# Predicted effects of substitutions in a minibinder against Mini-ribonuclease 3

The target was Mini-ribonuclease 3 from Clostridiales bacterium, possibly as a single domain.

Target sequence: MSCKASAPALAYLGDAVITLFARRFLLSLGIENPAVCSEESLLFVTATAQSAAYENIKDTLTQKEADIYRLGRNAKLTTPKSSTPLEYHRATGFEAIFGYLDSIGDTARAKELFSLAYSGVMEYIRTRHMVSYEINEAL

Starting binder sequence: NEELREVFRRVERLVDRGEFDEALEELQRALDALAAGKYADSRKERREVRLRLVLKAAEVYKLRRKARAARAAAQ

Predicted starting complex, target first:
Amino acid sequence: MSCKASAPALAYLGDAVITLFARRFLLSLGIENPAVCSEESLLFVTATAQSAAYENIKDTLTQKEADIYRLGRNAKLTTPKSSTPLEYHRATGFEAIFGYLDSIGDTARAKELFSLAYSGVMEYIRTRHMVSYEINEAL
Amino acid sequence: NEELREVFRRVERLVDRGEFDEALEELQRALDALAAGKYADSRKERREVRLRLVLKAAEVYKLRRKARAARAAAQ
Repeated sequence: MSCKASAPALAYLGDAVITLFARRFLLSLGIENPAVCSEESLLFVTATAQSAAYENIKDTLTQKEADIYRLGRNAKLTTPKSSTPLEYHRATGFEAIFGYLDSIGDTARAKELFSLAYSGVMEYIRTRHMVSYEINEAL
Repeated sequence: NEELREVFRRVERLVDRGEFDEALEELQRALDALAAGKYADSRKERREVRLRLVLKAAEVYKLRRKARAARAAAQ
């Protein structure tokens, strides 16, 4: 049995995982302009967005995932001025879930939770960019 | 901002009535107005307002999907 990573370390890893999934999603829609990607990524990576994303999956978490969330949420961290203390702590817990899943190699579960957590955000982005990307329906 | 608060109140009334497409149209008009310089005087403020509007739209998309699924199951 290896040493367990701290909840802050898992949240740090989870930040990278969520960022990777968000960037892959944006690229899959043909969004290649870095400035546009940066603006759209705020819908995934800000504490406000992640606090809202957590609400979409909180009732679907396994016991282990819920435990990891609570450890990340309760971690002793300095809250940035641009978010409320609650939003920041909830975002940290949310990110820790993804860091945990990545650390154990459960990519399928991480993708499942990402899709559930951000389904509304992804639908908004698809709708906006599908209109400007809708040239050929032949797949 | 009083105009922005009124947008959110109208959206909530539409959502309460189950008029999700109308709510999304209201939100899109607000997003277009934001891009044209309304509701915010700085880049930072514009990003914050945009985030709030888009997250509300995301919520409405989810509610509409749930309502459509419930209607399909009842038929």

All structures and all changes in binding described here were computed; none was measured.

## A58→R

The first candidate carried one substitution in the starting design, which served as the reference: A58→R, in helix 3 of the binder. It was predicted to destabilize the complex with the target strongly. In the reference, the small side chain of A58 packed against G120 and V121 of the target. The arginine that replaced it could not be placed with any confidence, so no dependable contact could be assigned to it. A likely reason is size and charge: a long, charged side chain had to fit where a methyl group had sat against a glycine and a valine. The reference stayed as it was.

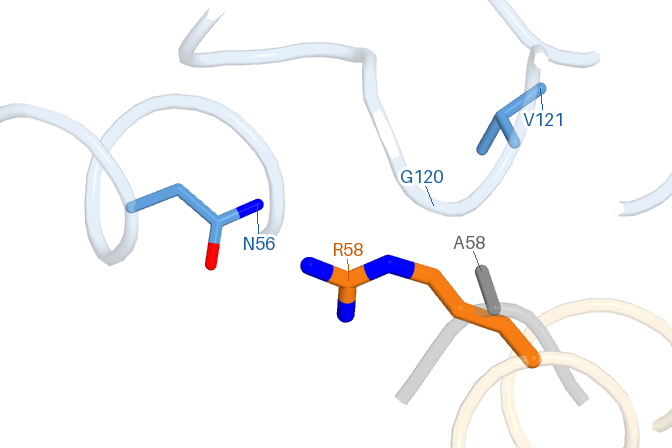
Close-up of A58→R, with the old side chain in gray, the new one in orange and target residues N56, G120 and V121 in blue. Here and below, any dashes link polar atoms that lie close in one sampled model; the description keeps to bonds found in a majority of the models.

## K62→V

The next candidate carried K62→V, one helical turn further along helix 3 of the binder. The substitution was predicted to make a tighter binder than the reference, by a clear margin. K62 had formed a hydrogen bond to target N56. V62 gave that up and made only light contact with target S119 and G120, and elsewhere binder R43 lost its salt bridge with target E39. The contact list therefore shrank while the prediction improved, and the contacts alone do not account for the gain. One possible inference is that an uncharged side chain was less costly than lysine beside these small target residues. V62 was carried forward into the new reference.

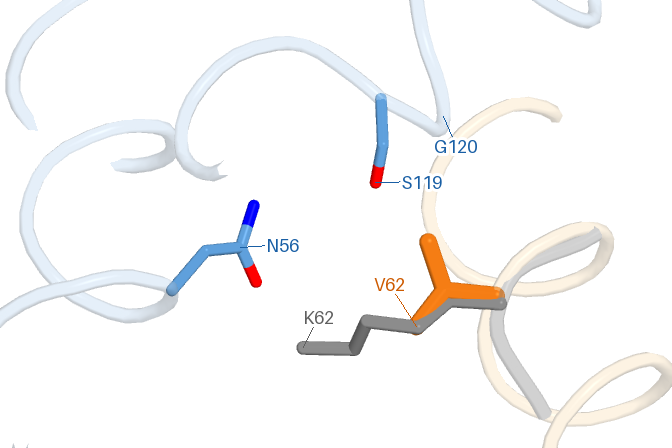
Close-up of K62→V with target residues N56, S119 and G120.

## R47→W with Y61→T

This candidate combined two substitutions in helix 3 of the binder, R47→W and Y61→T. The interaction between the target and this double variant was predicted to suffer. In the reference, R47 packed on target L42, and W47 kept that contact while adding target T46. Y61 had packed on target E123 and Y124, whereas T61 reached only E123. The lost contact with Y124 may have contributed, since threonine is smaller than tyrosine and has no aromatic ring. Because the two changes were made together, however, the decline cannot be assigned to either one. The reference was retained.

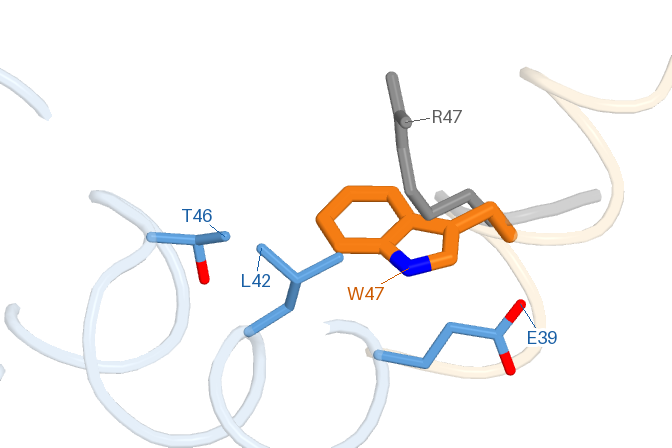
Close-up of R47→W with target residues E39, L42 and T46.

## L51→D

Here the substitution was L51→D, near the middle of helix 3 of the binder. According to the prediction, it made the binder much worse at holding the target. L51 had packed on target L43, T46 and T48. D51 kept only the contact with L43. The likely explanation is that a short, negatively charged side chain was a poor substitute for leucine against a leucine and the carbon-bearing parts of two threonines. The reference kept L51.

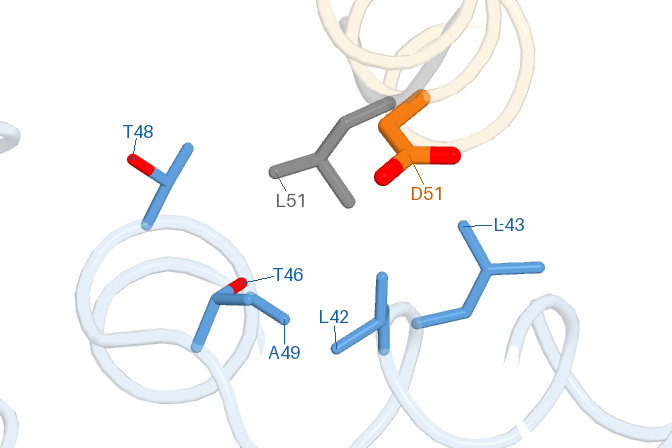
Close-up of L51→D with target residues L42, L43, T46, T48 and A49.

## R50→E

This candidate reversed a charge in helix 3 of the binder with R50→E. For this binder, the substitution was predicted to hinder binding severely. R50 had formed a salt bridge with target E40, although it also lay near the like-charged target R128. E50 exchanged that arrangement for a salt bridge with R128, and binder R52 gained a salt bridge with target E87. Two new ionic contacts thus accompanied a large predicted loss. A plausible reason is that the new negative charge sat close to acidic E40, which had lost its positive partner. R50 remained in the reference.

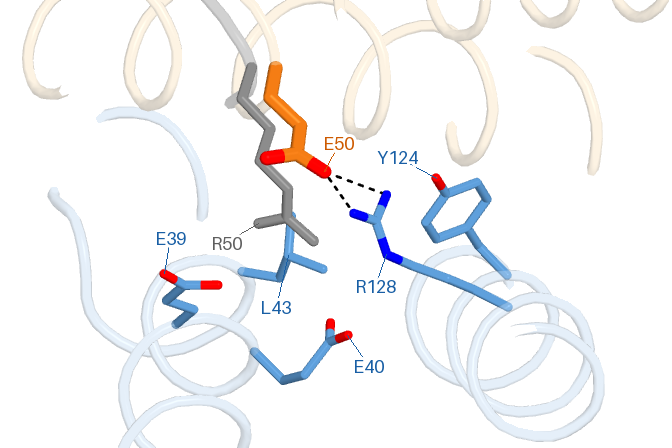
Close-up of R50→E with target residues E39, E40, L43, Y124 and R128.

## L31→V with Y61→F

Two substitutions were made together, L31→V in helix 2 of the binder and Y61→F in helix 3. The pair was predicted to stabilize the complex with the target, by a clear margin. Neither site changed its listed contacts: residue 31 touched target Y124 only lightly before and after, and residue 61 packed on target E123 and Y124 in both cases. Elsewhere, binder A57 came to pack on Y124. That added contact fits the direction of the prediction, but the result did not show which substitution was responsible. V31 and F61 both entered the new reference, alongside V62.

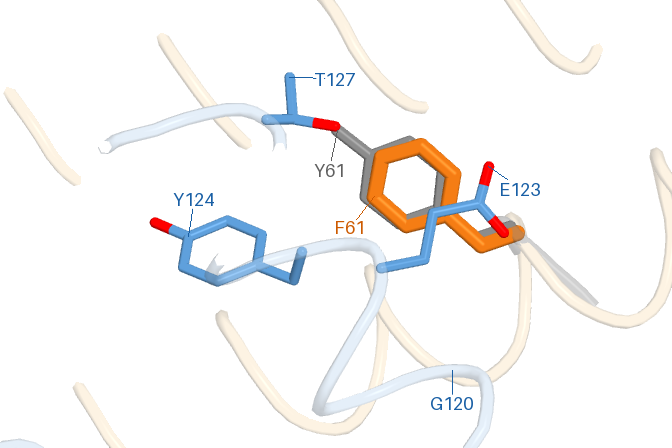
Close-up of Y61→F with target residues G120, E123, Y124 and T127.

## V54→H

The substitution in this candidate was V54→H, in helix 3 of the binder. It was predicted to make a much looser binder than the reference. V54 had packed on target L43 and Y124. H54 kept both contacts and added a hydrogen bond to Y124, so the local contacts did not foretell the loss. Around it, the binder's R47 exchanged its salt bridge with target E39 for packing on target L42, R50 moved its salt bridge from target E40 to E39, L51 gained packing on L42, and A58 lost its contact with target G120. The larger, more polar histidine may have suited the spot between a leucine and a tyrosine less well than valine. V54 was kept.

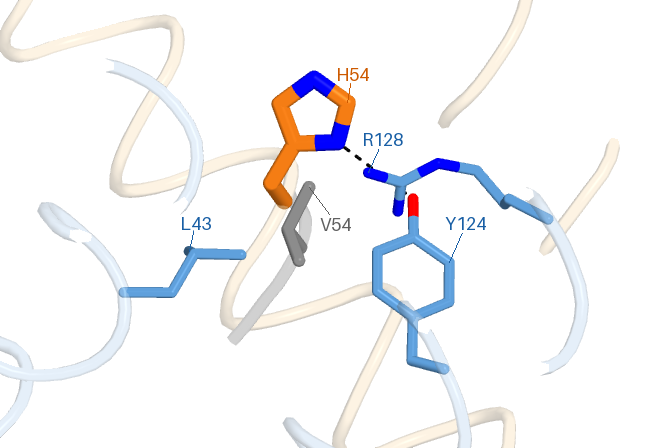
Close-up of V54→H with target residues L43, Y124 and R128.

## E48→K

This candidate carried a charge reversal in helix 3 of the binder, E48→K. The interaction between the target and the variant was predicted to be essentially unaffected. Neither E48 nor K48 held a steady contact with the target. With no contact to lose, even a full reversal of charge had little to act on, which is the simplest reading of the result. The reference was left unchanged.

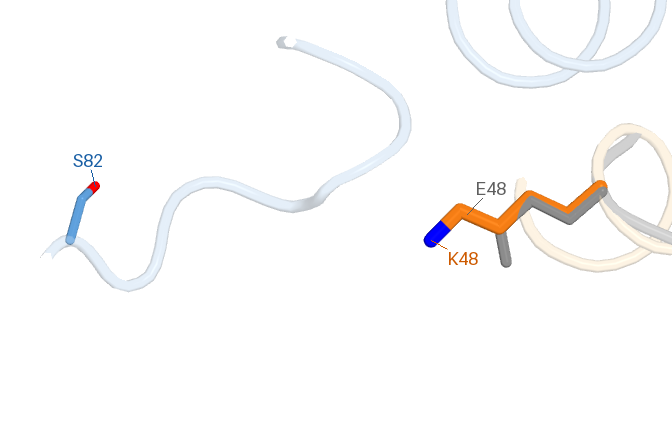
Close-up of E48→K with target residue S82.

## A58→L with F61→Y

Two helix 3 positions of the binder were changed together, A58→L and F61→Y. According to the prediction, the pair made the binder far worse at holding the target. The binder shifted its position on the target. L58 still packed on target G120 and V121, as A58 had, but Y61 held no steady contact where F61 had packed on target E123 and Y124. Binder A57 also lost its packing on Y124, while R47 gained packing on target L42. The extra bulk of leucine at position 58 could have forced the shift, but this double change did not separate the two effects. The reference was kept.

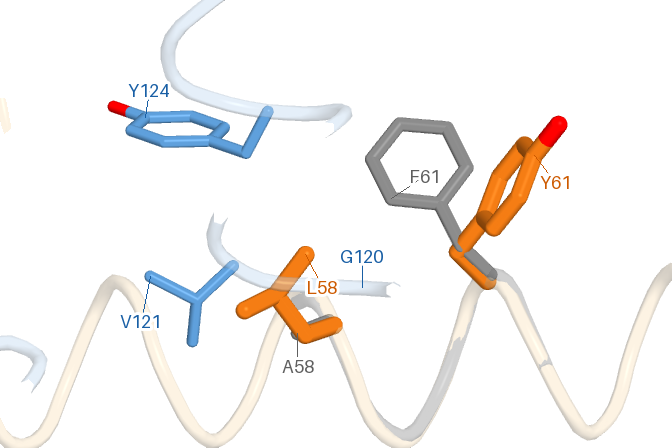
Close-up of F61→Y and A58→L, with the old binder laid onto the new pose and target residues G120, V121 and Y124.

## F61→Y

This candidate carried F61→Y alone, in helix 3 of the binder. For this binder, the substitution was predicted to be close to binding-neutral. Y61 packed on target E123 and Y124 just as F61 had, and binder R50 gained a salt bridge with target E39. The two side chains share an aromatic ring and differ by one hydroxyl group, which fits the small effect. The comparison also suggested that F61→Y was not by itself the cause of the large loss in the preceding double variant, leaving A58→L, or the combination, as the likelier source. F61 stayed in the reference.

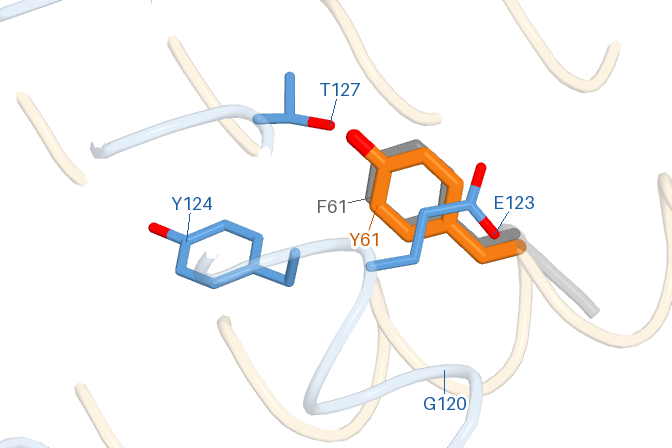
Close-up of F61→Y with target residues G120, E123, Y124 and T127.

## V31→M

The substitution was V31→M, in helix 2 of the binder. It was predicted to destabilize the complex with the target. The contacts gave no explanation: V31 touched target Y124 only lightly, and M31 did the same, with no other listed change. Methionine is longer and more flexible than valine, which may have carried a cost that the contact list did not show. V31 was retained.

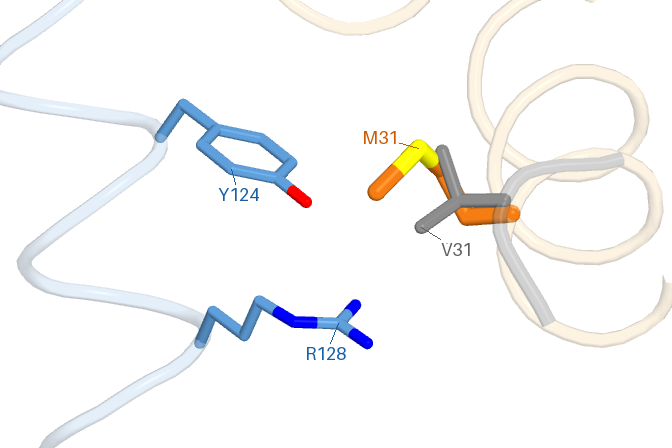
Close-up of V31→M with target residues Y124 and R128.

## V31→P

The same helix 2 position of the binder was changed again, this time by V31→P. The variant was predicted to be a looser binder than the reference. P31 touched target Y124 lightly, as V31 had, and added a light contact with target R128. Binder R47 also gained packing on target L42. These additions did not explain the decline. A reasonable inference lies within the binder itself, because proline generally disrupts the hydrogen bonding of a helix. The reference kept V31.

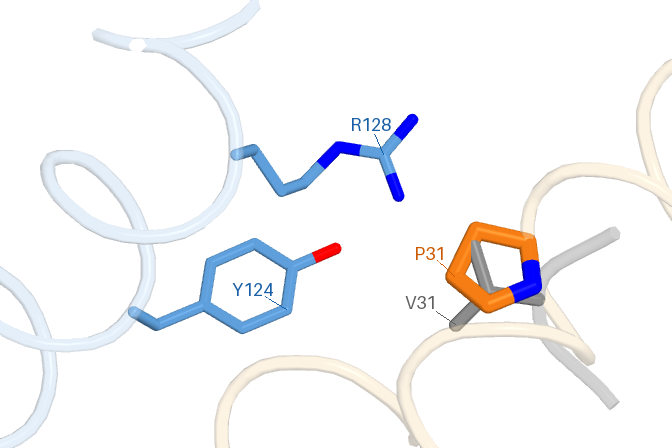
Close-up of V31→P with target residues Y124 and R128.

## R50→Y

This candidate carried R50→Y, in helix 3 of the binder. The interaction between the target and the variant was predicted to suffer. R50 had formed a salt bridge with target E40. Y50 instead made light contact with target E40, L43, Y124 and R128. The broader set of contacts did not make up for the ionic one, probably because tyrosine is uncharged under ordinary conditions and could not balance the acidic side chain. R50 was kept.

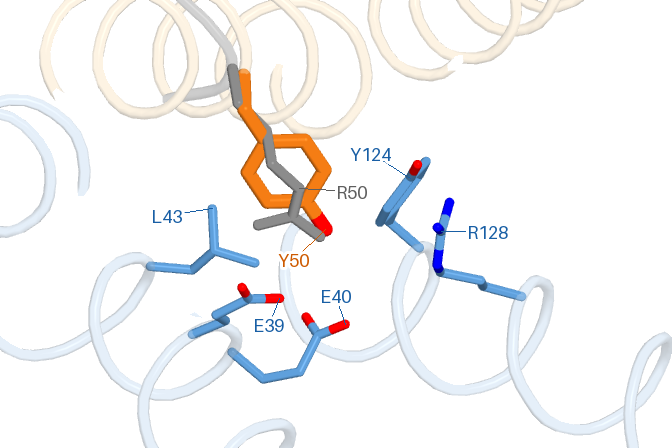
Close-up of R50→Y with target residues E39, E40, L43, Y124 and R128.

## K44→E

Near the start of helix 3 of the binder, this candidate carried K44→E. According to the prediction, it made the binder no better or worse at holding the target, to within a small margin. Neither K44 nor E44 held a steady contact with the target. Binder R47 did exchange its salt bridge with target E39 for packing on target L42, but the predicted binding hardly moved. The lack of direct contact at position 44 is the likely reason. The reference stayed the same.

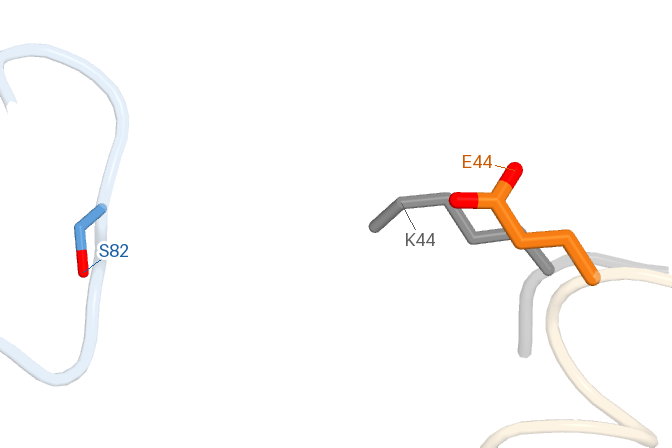
Close-up of K44→E with target residue S82.

## V31→I with L51→H

This candidate paired V31→I in helix 2 of the binder with L51→H in helix 3. For this binder, the pair was predicted to hinder binding. I31 packed more firmly on target Y124 than V31 had. At position 51, leucine had packed on target L43, T46 and T48; histidine packed on L42, L43 and T46 and formed a hydrogen bond to T46, but lost T48. Binder L55 also gained packing on L43. The contacts thus looked at least as numerous while the prediction fell. The polarity of histidine in a largely nonpolar setting is one possible cause, though the effect of isoleucine was not isolated. Neither substitution was carried forward.

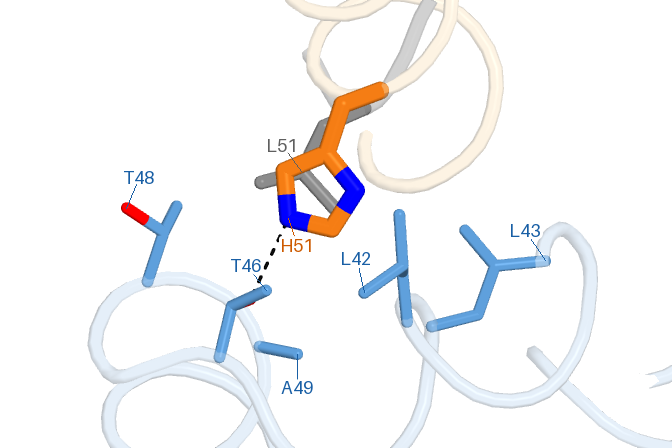
Close-up of L51→H with target residues L42, L43, T46, T48 and A49.

## F61→H

The substitution here was F61→H, in helix 3 of the binder. It was predicted to leave the complex with the target nearly unchanged. H61 packed on target E123 and Y124, as F61 had. Elsewhere, binder Q28 gained a hydrogen bond to Y124, R50 gained a salt bridge with target E39, and R47 gave up its salt bridge with E39 for packing on target L42. Histidine is also a flat aromatic side chain, which may be why it could stand in for phenylalanine. F61 remained in the reference.

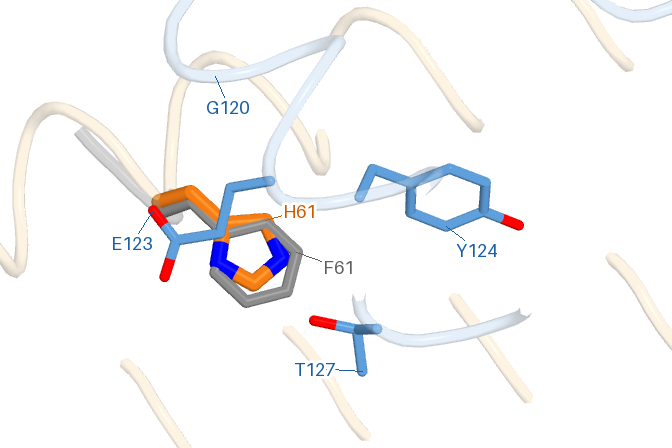
Close-up of F61→H with target residues G120, E123, Y124 and T127.

## E48→Q

This candidate returned to position 48 in helix 3 of the binder with E48→Q. The variant was predicted to be neither appreciably tighter nor looser than the reference. As with E48, the glutamine held no steady contact with the target. Removing the charge therefore probably mattered little because the side chain was not engaged there. E48 was kept.

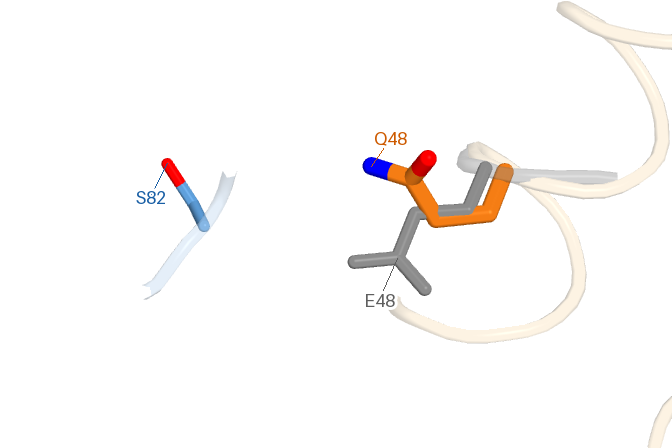
Close-up of E48→Q with target residue S82.

## V54→F with F61→K

Two helix 3 positions of the binder were changed together, V54→F and F61→K. The interaction between the target and this double variant was predicted to suffer badly. In the reference, V54 packed on target L43 and Y124, and F61 packed on target E123 and Y124. Neither new side chain could be placed reliably, so their contacts were unknown. The greater bulk of phenylalanine at 54 and the missing aromatic ring at 61 are both possible causes, and the pair did not distinguish them. The reference was retained.

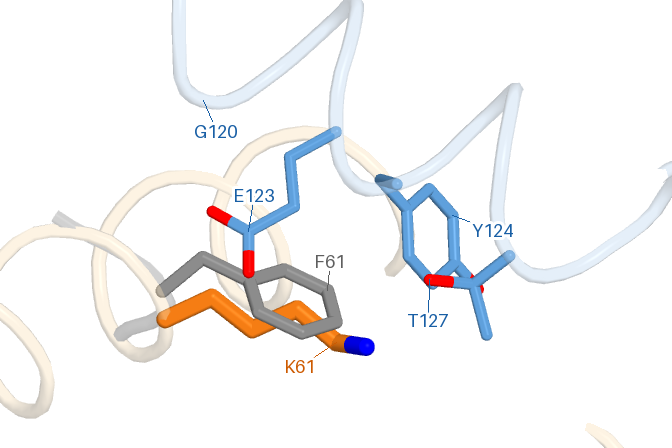
Close-up of F61→K with target residues G120, E123, Y124 and T127.

## Q28→F

This candidate carried Q28→F, in helix 2 of the binder. According to the prediction, the substitution made the binder clearly better at holding the target. Q28 had touched target Y124 and R128 only lightly. F28 packed on both and on target T127 as well. Binder F61 also gained packing on T127, and R47 gained packing on target L42. A large aromatic side chain probably made better use of this surface, which includes a tyrosine, than glutamine did. F28 joined V31, F61 and V62 in the reference.

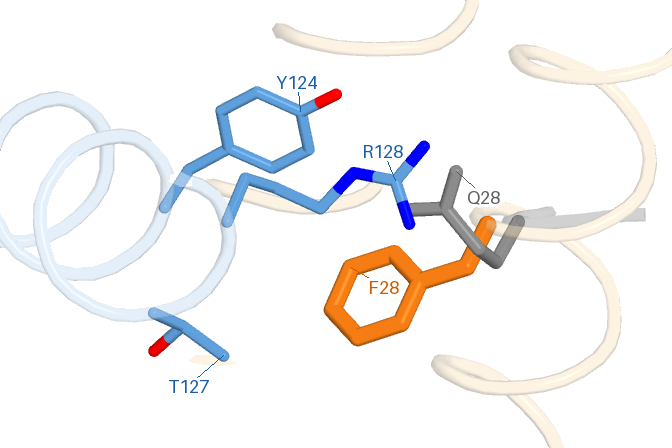
Close-up of Q28→F with target residues Y124, T127 and R128.

## Final design

The best design overall differed from the starting one by four substitutions, Q28→F, L31→V, Y61→F and K62→V, and was predicted to bind far better.

Final binder sequence: NEELREVFRRVERLVDRGEFDEALEELFRAVDALAAGKYADSRKERREVRLRLVLKAAEVFVLRRKARAARAAAQ

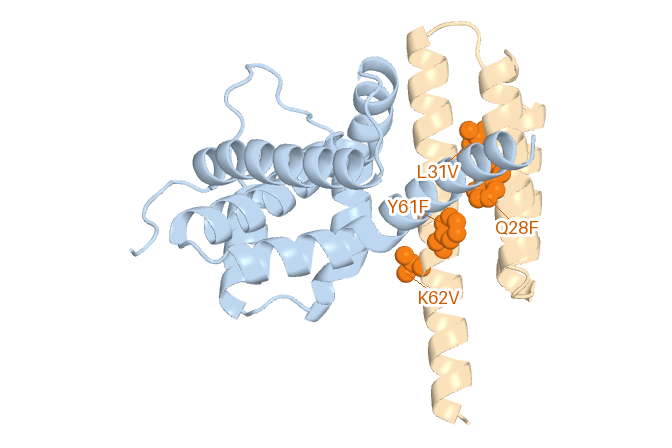
The whole final complex, with the target in pale blue, the binder in pale orange and the side chains that differ from the start as orange spheres.

## What this target wants from a binder

The predictions favored a mostly nonpolar strip on the binder's helix 3, flanked by positive charge and supported by helix 2. Along that strip, L51 met target L43, T46 and T48, and V54 met L43 and Y124. Aspartate at 51 and histidine at 54 were each strongly disfavored, even though the histidine gained a hydrogen bond. Histidine at 51 and phenylalanine at 54 appeared only in losing pairs, so the evidence against them is weaker.

Position 58 called for a small side chain against target G120 and V121. Arginine there was strongly disfavored, and leucine probably was too, since its partner substitution was nearly neutral alone. Position 61 favored an aromatic ring against E123 and Y124: phenylalanine, tyrosine and histidine were nearly equivalent. Threonine and lysine appeared there only in losing pairs. At position 62, valine was preferred to lysine, for reasons the contacts left open.

Position 50 favored a positive charge facing acidic E40, since both glutamate and tyrosine lowered the prediction. In helix 2, phenylalanine at 28 was favored over glutamine beside Y124, T127 and R128. Valine at 31 was preferred to methionine and proline; its advantage over the original leucine was never isolated. Positions 44 and 48 held no steady contact with the target and tolerated changes of charge.

The final model also showed binder D32 paired with target R128, and R64 and R65 paired with E123, but no substitution tested those positions. The broader lesson was that added contacts did not ensure a better prediction. For this target, the predictions favored matching size and polarity at each site over collecting extra hydrogen bonds or salt bridges.